# Side-chain swaps in an antibody against an AlpA family transcriptional regulator

The target, an AlpA family transcriptional regulator: MALAFSPIATPTLLRLPGVCAQVGLSKSQIYRLIRAGDFPPPVRLGANSVAWPADQIGMWVHEKISAVRLV

The starting Fv, with heavy (HC) and light (LC) chains each numbered sequentially: VH: EVQLVESGGGLVQPGGSLRLSCAASGFTISKYIIHWVRQAPGKGLEWVAYINPRFSHTDYADSVKGRFTISADTSKNTAYLQMNSLRAEDTAVYYCARLRTSDETFSGFQFEYWGQGTLVTVSS VL: DIQMTQSPSSLSASVGDRVTITCRASQDISDLLAWYQQKPGKAPKLLIYSASTLQSGVPSRFSGSGSGTDFTLTISSLQPEDFATYYCQQTVSIWSTFGQGTKVEIK

The two are predicted to dock like this:
């Protein structure tokens, strides 16, 4: 479903707590997945500041939902 | 066994270009993040770039942004670093590296596997 | 960015000496710190991750300690093969930052 990810939509950035809430994973689980190449890495906003584009998080969730249905 | 082999280094004039290759074996690069780390002669280690091929996600050190491009060809199991507008300060041994990924808990973004390095010399 | 500062820049030591190298982070990095050994003409080798966990195959004379901002690598009894340059790395972020290195030389 492409409902949440229009190329012309204003991008929303999520901080780590929002990412955790959105995907139901802990901070440690997210960073382990990033390290393993299995979760979108954050973008840098400045010194010591990172965020995730909400569209990339949504695409990751859709991929996981689709993989479960194919099993 | 996991191996990384760099190639493509050499002597180039300022403003020139080179493409480095990082050939991987013992794992599939499409499932891992590949990094480039460089080391100027007699100096320390400096992170340069990474690619996550699965998400087509890249990032670069500020010192190389706009001049270097990292890419991957999964059919050849090889990552590339295209270096344009080279400067004297880009002279270094360039290593490709892969993160340690075996823990169940997050233990950090440390590099377990490194290639042997390839020397790039930018000199007039 | 997180700055990593190593001390000393170099040291001279004899086989059998206890060697201590320190690394300071510009901000709290918890235990997310790695140590590498590099010999001339070779790639770095991971020694320690999570501040104190030895990588597989690393001799037990190497140990790491610290948390927060101050970290230490210790070689309890220096061996001939330990003459090398050592680097710390903050492992908090995927865009890594290394210390400037500590060269350990034969006295």
């Amino acid at each position: 479903m492409a409902l949440a990810f229009s190329p012309i939509a204003t991008p929303t950035l999520l901080r780590l707590p929002g990412v955790c809430a959105q995907v139901g994973l802990s901070k440690s689980q997210i960073y382990r997945l990033i390290r393993a190449g299995d979760f979108p890495p954050p973008v840098r906003l400045g010194a010591n500041s990172v965020a995730w584009p909400a569209d990339q998080i949504g695409m990751w969730v859709h991929e996981k939902i689709s993989a479960v249905r194919l099993v | 066994e996991v191996q990384l082999v760099e190639s493509g280094g050499g002597l180039v004039q300022p403003g020139g270009s080179l493409r480095l290759s990082c050939a991987a074996s013992g794992f599939t690069i499409s499932k891992y993040i590949i990094h480039w780390v460089r080391q100027a002669p007699g100096k320390g280690l400096e992170w340069v770039a990474y690619i996550n091929p699965r998400f087509s996600h890249t990032d670069y050190a500020d010192s190389v942004k706009g001049r270097f491009t990292i890419s991957a060809d999964t059919s050849k199991n090889t990552a590339y670093l295209q270096m344009n507008s080279l400067r004297a300060e880009d002279t270094a041994v360039y290593y490709c590296a892969r993160l340690r990924t075996s823990d169940e808990t997050f233990s950090g973004f440390q590099f377990e596997y490194w290639g042997q390095g390839t020397l790039v010399t930018v000199s007039s | 960015d997180i700055q990593m500062t190593q001390s000393p820049s170099s040291l001279s030591a004899s086989v059998g000496d206890r060697v201590t190298i320190t690394c300071r982070a510009s901000q709290d990095i918890s235990d997310l710190l790695a140590w590498y050994q590099q010999k001339p003409g070779k790639a770095p080798k991971l020694l320690i991750y999570s501040a104190s966990t030895l990588q597989s195959g690393v001799p037990s004379r190497f140990s790491g300690s610290g948390s927060g901002t101050d970290f230490t690598l210790t070689i309890s009894s220096l061996q001939p093969e330990d003459f090398a340059t050592y680097y710390c790395q903050q492992t908090v972020s995927i865009w890594s930052t290394f210390g400037q290195g500590t060269k350990v030389e034969i006295k």

All structures and binding effects here are computed predictions, not measurements.

## HC R54K, R100Y and G108W

Any binding penalty from HC R54K, R100Y and G108W? Yes, a predicted penalty. Neither this variant nor the starting design can be placed reliably on the target, so contacts cannot explain it.

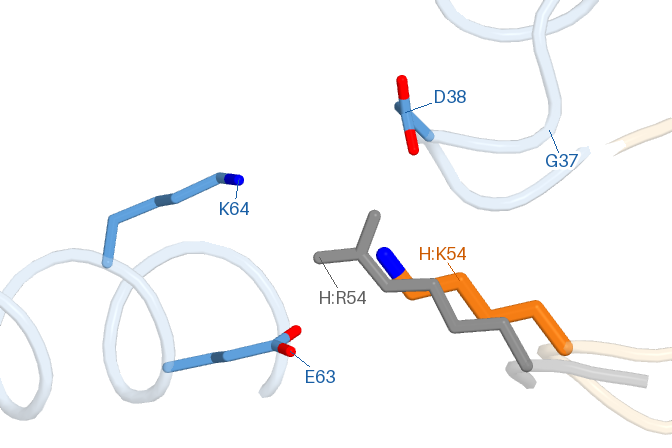
HC R54K with target Gly37, Asp38, Glu63 and Lys64, showing the old side chain in gray, the new in orange and target residues in blue. In every panel, a dashed line is a polar contact in that particular model; the description keeps to bonds found in a majority of the models.

## HC R100E

Can I order HC R100E without worrying about losing binding? No, predicted binding drops. The swap reverses a CDR-H3 charge, but the binding geometry is too uncertain to show why that matters. The starting sequence remains the working design.

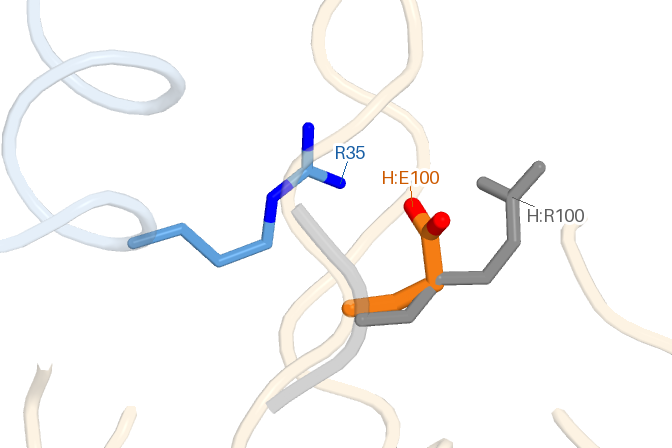
HC R100E with target Arg35.

## HC H57S

In what direction, if any, would HC H57S move binding? Sharply upward, in the prediction. The antibody now settles into a defined position, with HC Ser57 of CDR-H2 against target Pro41. The smaller side chain may allow a close approach that histidine obstructs. This becomes the working design.

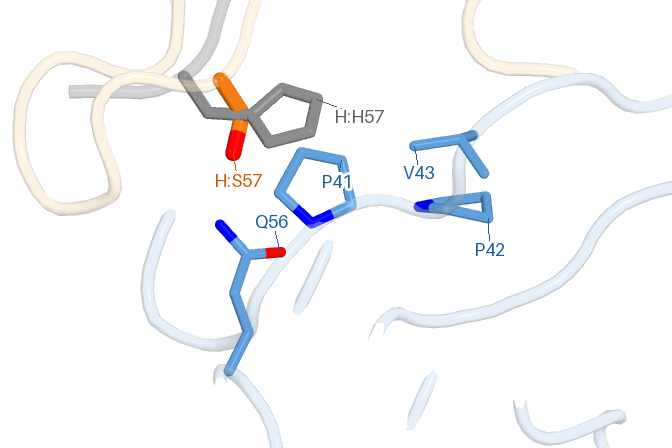
HC H57S with target Pro41, Pro42, Val43 and Gln56.

## HC L99Y and S107T, LC V92D

Which way does binding move with HC L99Y, HC S107T and LC V92D? Predicted binding rises, and all three carry forward.

Each position keeps its partner: HC Tyr99 rests against target Arg35, HC Thr107 hydrogen-bonds to it, and LC Asp92 grazes target Tyr31. Nearby, the HC Gly108 backbone gains a bond to target Arg35, and HC Phe106 meets target Ser28. At target Arg44, LC Asp1 replaces HC Asp59 as salt-bridge partner, a backbone bond from HC Tyr60 goes, and the like-charged HC Lys65 moves away. These adjustments may explain the gain, but no single swap can be credited.

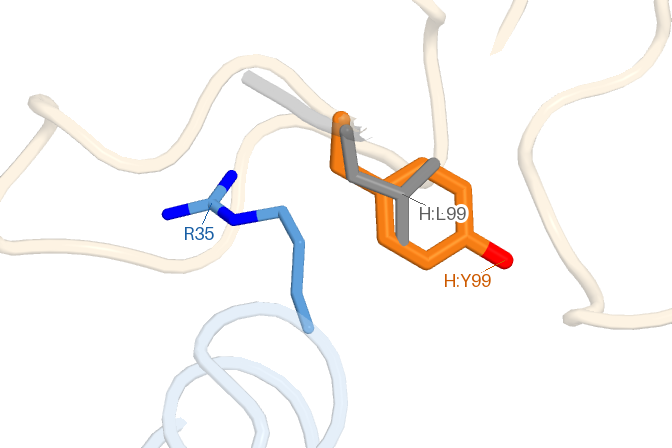
HC L99Y with target Arg35.

## HC N52H, D103Y and T107Q

Is there a binding cost to HC N52H, D103Y and T107Q? Yes, a large predicted one. HC His52 gains a hydrogen bond to the target Gly37 backbone, but HC positions 103 and 107 lose theirs to target Arg35, and HC Glu104 loses its backbone bond to target Arg32. Disrupting this CDR-H3 network plausibly outweighs the new bond.

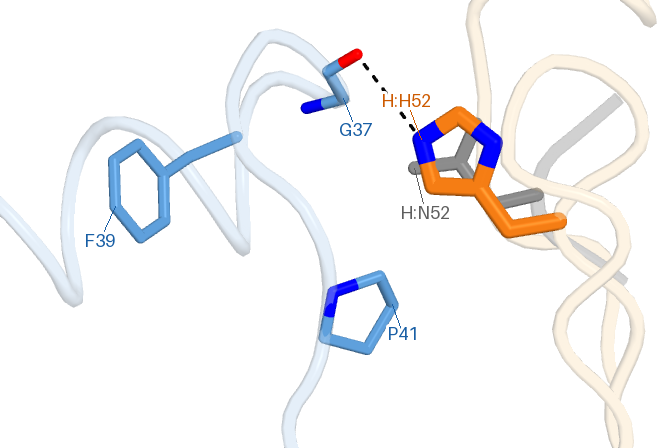
HC N52H with target Gly37, Phe39 and Pro41.

## HC R54K, E104Y and F109L

Can I make HC R54K, E104Y and F109L without losing binding? No, expect a steep drop. In the working design, HC Arg54 pairs with target Asp38 and Glu63, the HC Glu104 backbone bonds to target Arg32, and HC Phe109 lies against target Tyr31, Ile34 and Arg35. The variant has no dependable placement, so the damaging swap cannot be identified.

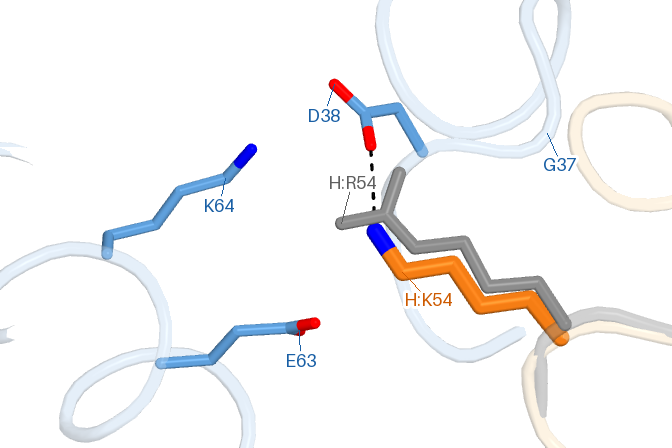
HC R54K with target Gly37, Asp38, Glu63 and Lys64.

## HC E104R

Where, if anywhere, would HC E104R move binding? Nowhere much; the prediction stays put. The hydrogen bond to target Arg32 uses this residue's backbone, which probably explains why it survives the charge reversal. The swap is not kept.

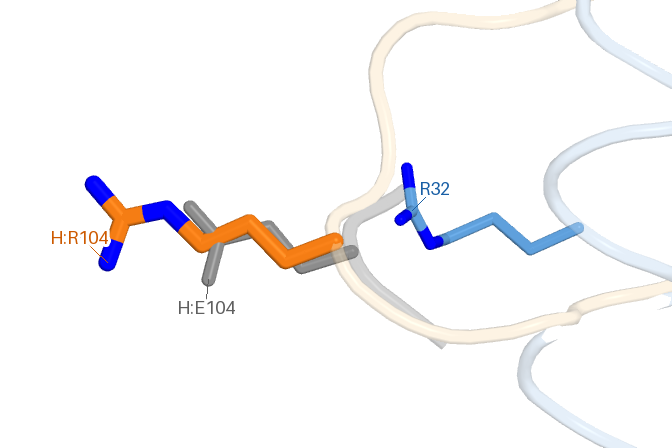
HC E104R with target Arg32.

## HC F55Y

Which direction does binding move with HC F55Y? It stays about flat in the model. Either ring covers target Asp38, Phe39, Pro40, Pro41 and Trp60. Tyrosine adds a hydrogen bond to the target Asp38 backbone, perhaps only repaying the cost of taking its hydroxyl out of water. Phenylalanine stays.

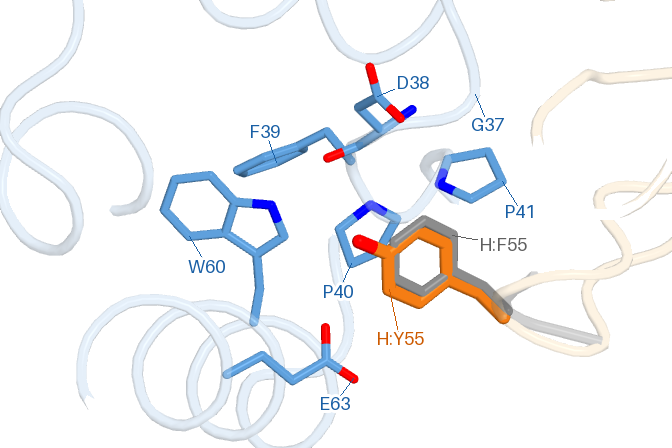
HC F55Y with target Gly37 through Pro41, Trp60 and Glu63.

## HC F55L

Any binding penalty from HC F55L? Yes, a heavy one is predicted. Leucine still reaches target Phe39 and Pro40 but loses target Asp38, Pro41 and Trp60, while HC Thr101 leaves target Ala36. Since tyrosine is tolerated, this largely nonpolar patch appears to need a broad aromatic ring.

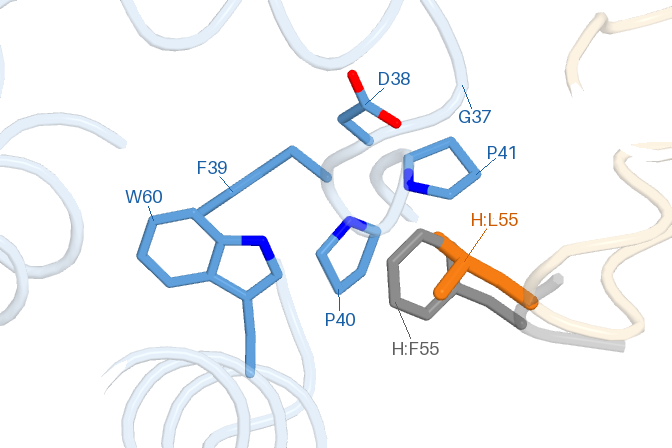
HC F55L with target Gly37 through Pro41 and Trp60.

## HC N52S

Can I order HC N52S without risking binding? Yes, predicted binding improves. HC Asn52 only skims target Gly37, Phe39 and Pro41, whereas serine nestles against that proline. As at HC position 57, a small side chain seems to help CDR-H2 sit snugly. The swap joins the working design.

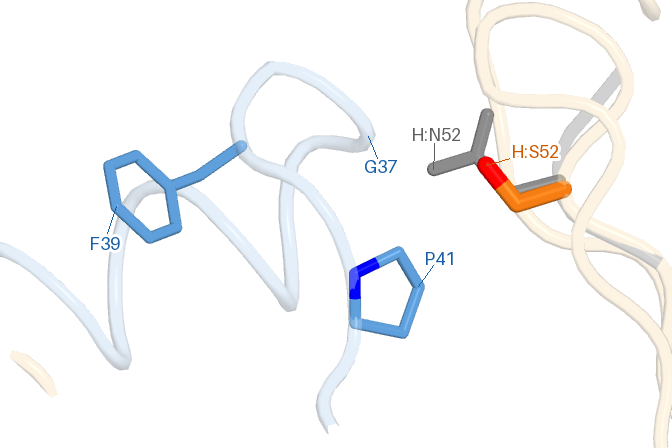
HC N52S with target Gly37, Phe39 and Pro41.

## HC R100E, revisited

In what direction, if any, would HC R100E move binding now? Neither; predicted binding is about level. Backbone bonds from HC positions 100 and 103 to target Arg35 disappear, so the contacts do not explain the tolerance. The same swap hurts the starting design, showing that its effect depends on the surrounding sequence. Arginine stays.

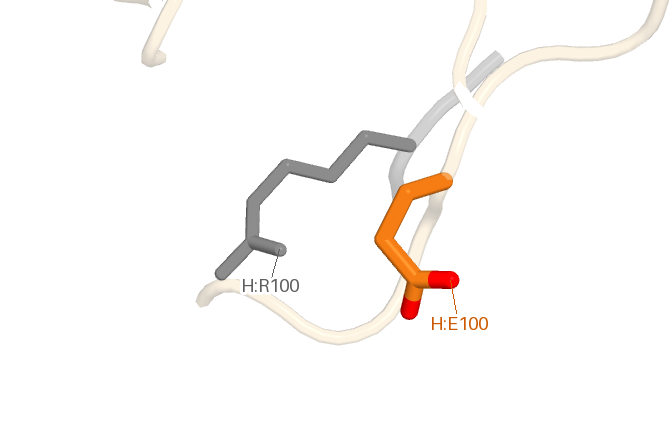
HC R100E, with no target residue near enough to draw.

## HC Y50L and Y99E, LC I94L

Which way does binding go with HC Y50L, HC Y99E and LC I94L? Far downward, by prediction. HC Leu50 loses tyrosine's contact with target Pro41, although LC Leu94 sits more firmly against target Ile34. HC Glu99 still contacts target Arg35 but forms no salt bridge, and the HC Asp103 and Thr105 backbones release that arginine. LC Asp1 also parts from target Arg44. Removing either aromatic ring could be responsible.

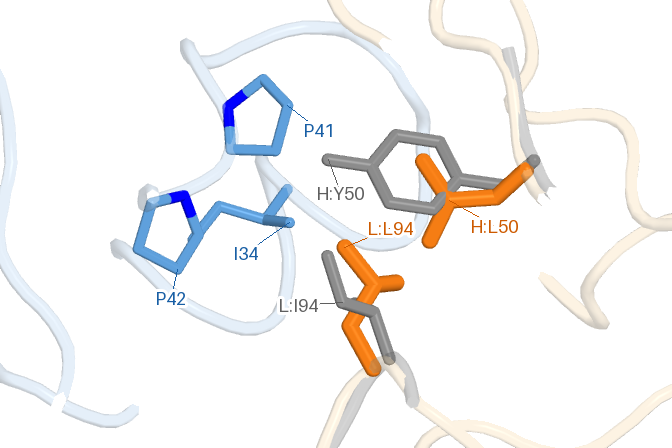
LC I94L and HC Y50L with target Ile34, Pro41 and Pro42.

## HC R54L, S57D and Y99W

Any cost to binding from HC R54L, S57D and Y99W? Yes, a severe predicted cost, and the antibody's position becomes uncertain. Leucine cannot keep the salt bridges to target Asp38 and Glu63, aspartate would put charge beside target Pro41, and tryptophan would add bulk at target Arg35. Any of these might contribute.

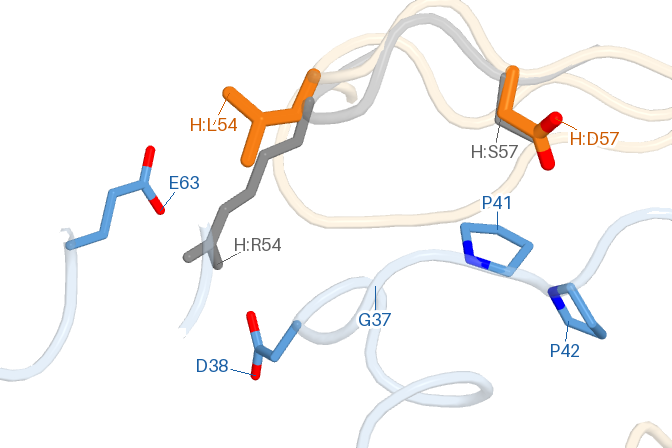
HC R54L and S57D, overlaid on the working design's pose, with target Gly37, Asp38, Pro41, Pro42 and Glu63.

## HC R54N, F55L and D103Q

Can I order HC R54N, F55L and D103Q and keep binding? No, computed binding falls steeply, and no reliable complex emerges. HC F55L is already damaging alone. Removing the charge facing target Asp38 and Glu63 may add to that, while the effect of HC D103Q beside target Arg35 is unresolved.

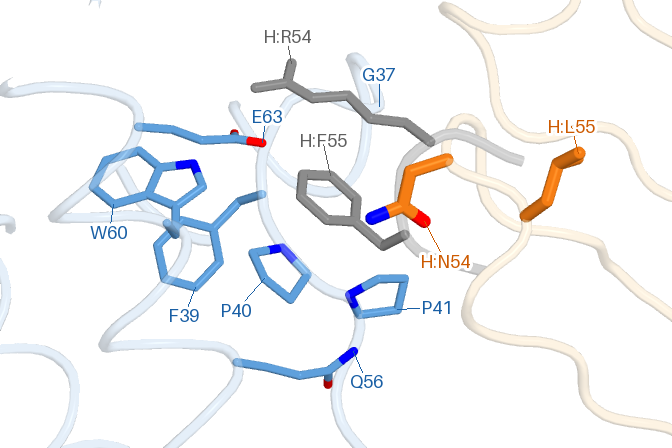
HC F55L and R54N, overlaid on the working design's pose, with target Gly37, Phe39, Pro40, Pro41, Gln56, Trp60 and Glu63.

## HC R54K

In what direction, if any, would HC R54K alone move binding? None to speak of, in the model. Lysine keeps the salt bridge to target Asp38 and loses the one to target Glu63, suggesting that the latter is dispensable. The working design retains arginine.

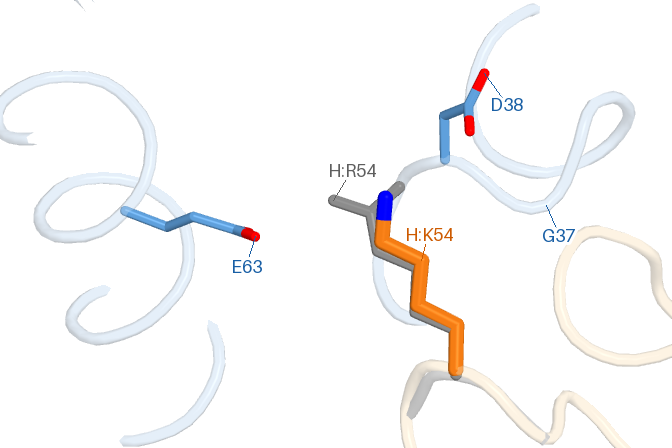
HC R54K with target Gly37, Asp38 and Glu63.

## HC S52N, R54K and Y99L

Which direction does binding move with HC S52N, R54K and Y99L? Downward, as computed. HC Asn52 loosens the contact with target Pro41, HC Lys54 loses target Glu63, and HC Leu99 still meets target Arg35. HC Phe55 also slips off target Pro41, and HC Arg100 loses its backbone bond to target Arg35. Lysine alone is tolerated and serine alone beats asparagine, so HC S52N is a likely contributor, though HC Y99L may share the blame.

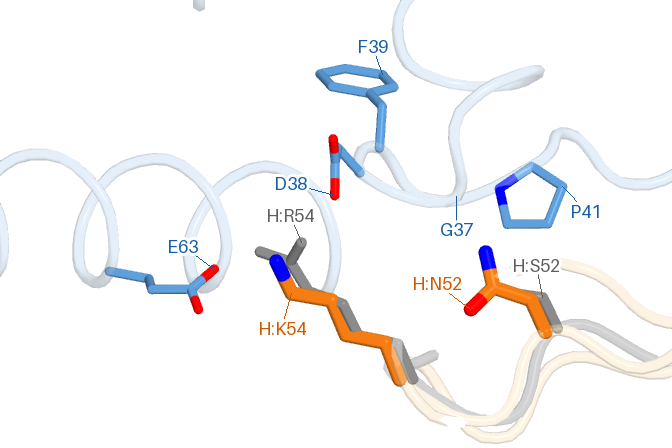
HC R54K and S52N with target Gly37, Asp38, Phe39, Pro41 and Glu63.

## The design with HC N52S, H57S, L99Y, S107T and LC V92D

The best design overall has a confidently modelled interface and far better predicted binding than the start: VH: EVQLVESGGGLVQPGGSLRLSCAASGFTISKYIIHWVRQAPGKGLEWVAYISPRFSSTDYADSVKGRFTISADTSKNTAYLQMNSLRAEDTAVYYCARYRTSDETFTGFQFEYWGQGTLVTVSS VL: DIQMTQSPSSLSASVGDRVTITCRASQDISDLLAWYQQKPGKAPKLLIYSASTLQSGVPSRFSGSGSGTDFTLTISSLQPEDFATYYCQQTDSIWSTFGQGTKVEIK

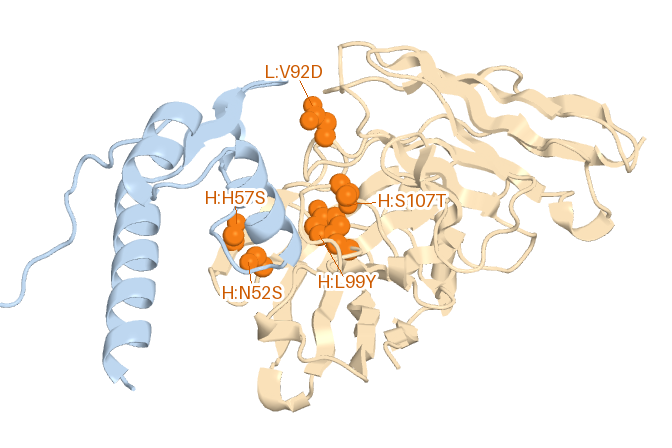
The final complex, with the target pale blue, the binder pale orange and side chains changed from the start as orange spheres.

## What this target wants

Around target Pro41, the predictions favor small serines at HC 52 and 57 beside an aromatic ring, phenylalanine or tyrosine, at HC 55. Either arginine or lysine at HC 54 suits target Asp38.

Target Arg35 is the other focus, held by HC Tyr99 and Phe109 and by hydrogen bonds from HC Thr107 and the CDR-H3 backbone. In the improved designs, HC 100 and 104 each tolerate charge reversal. LC Trp95 and Asp1 extend the modelled interface to target Arg44, though neither is varied.

The predictions argue against histidine at HC 57, asparagine at HC 52 and leucine at HC 55. They also disfavor combinations that remove the rings at HC 50, 99 or 109, neutralize HC 54, or broadly disturb the CDR-H3 hydrogen bonds, although those effects are not isolated.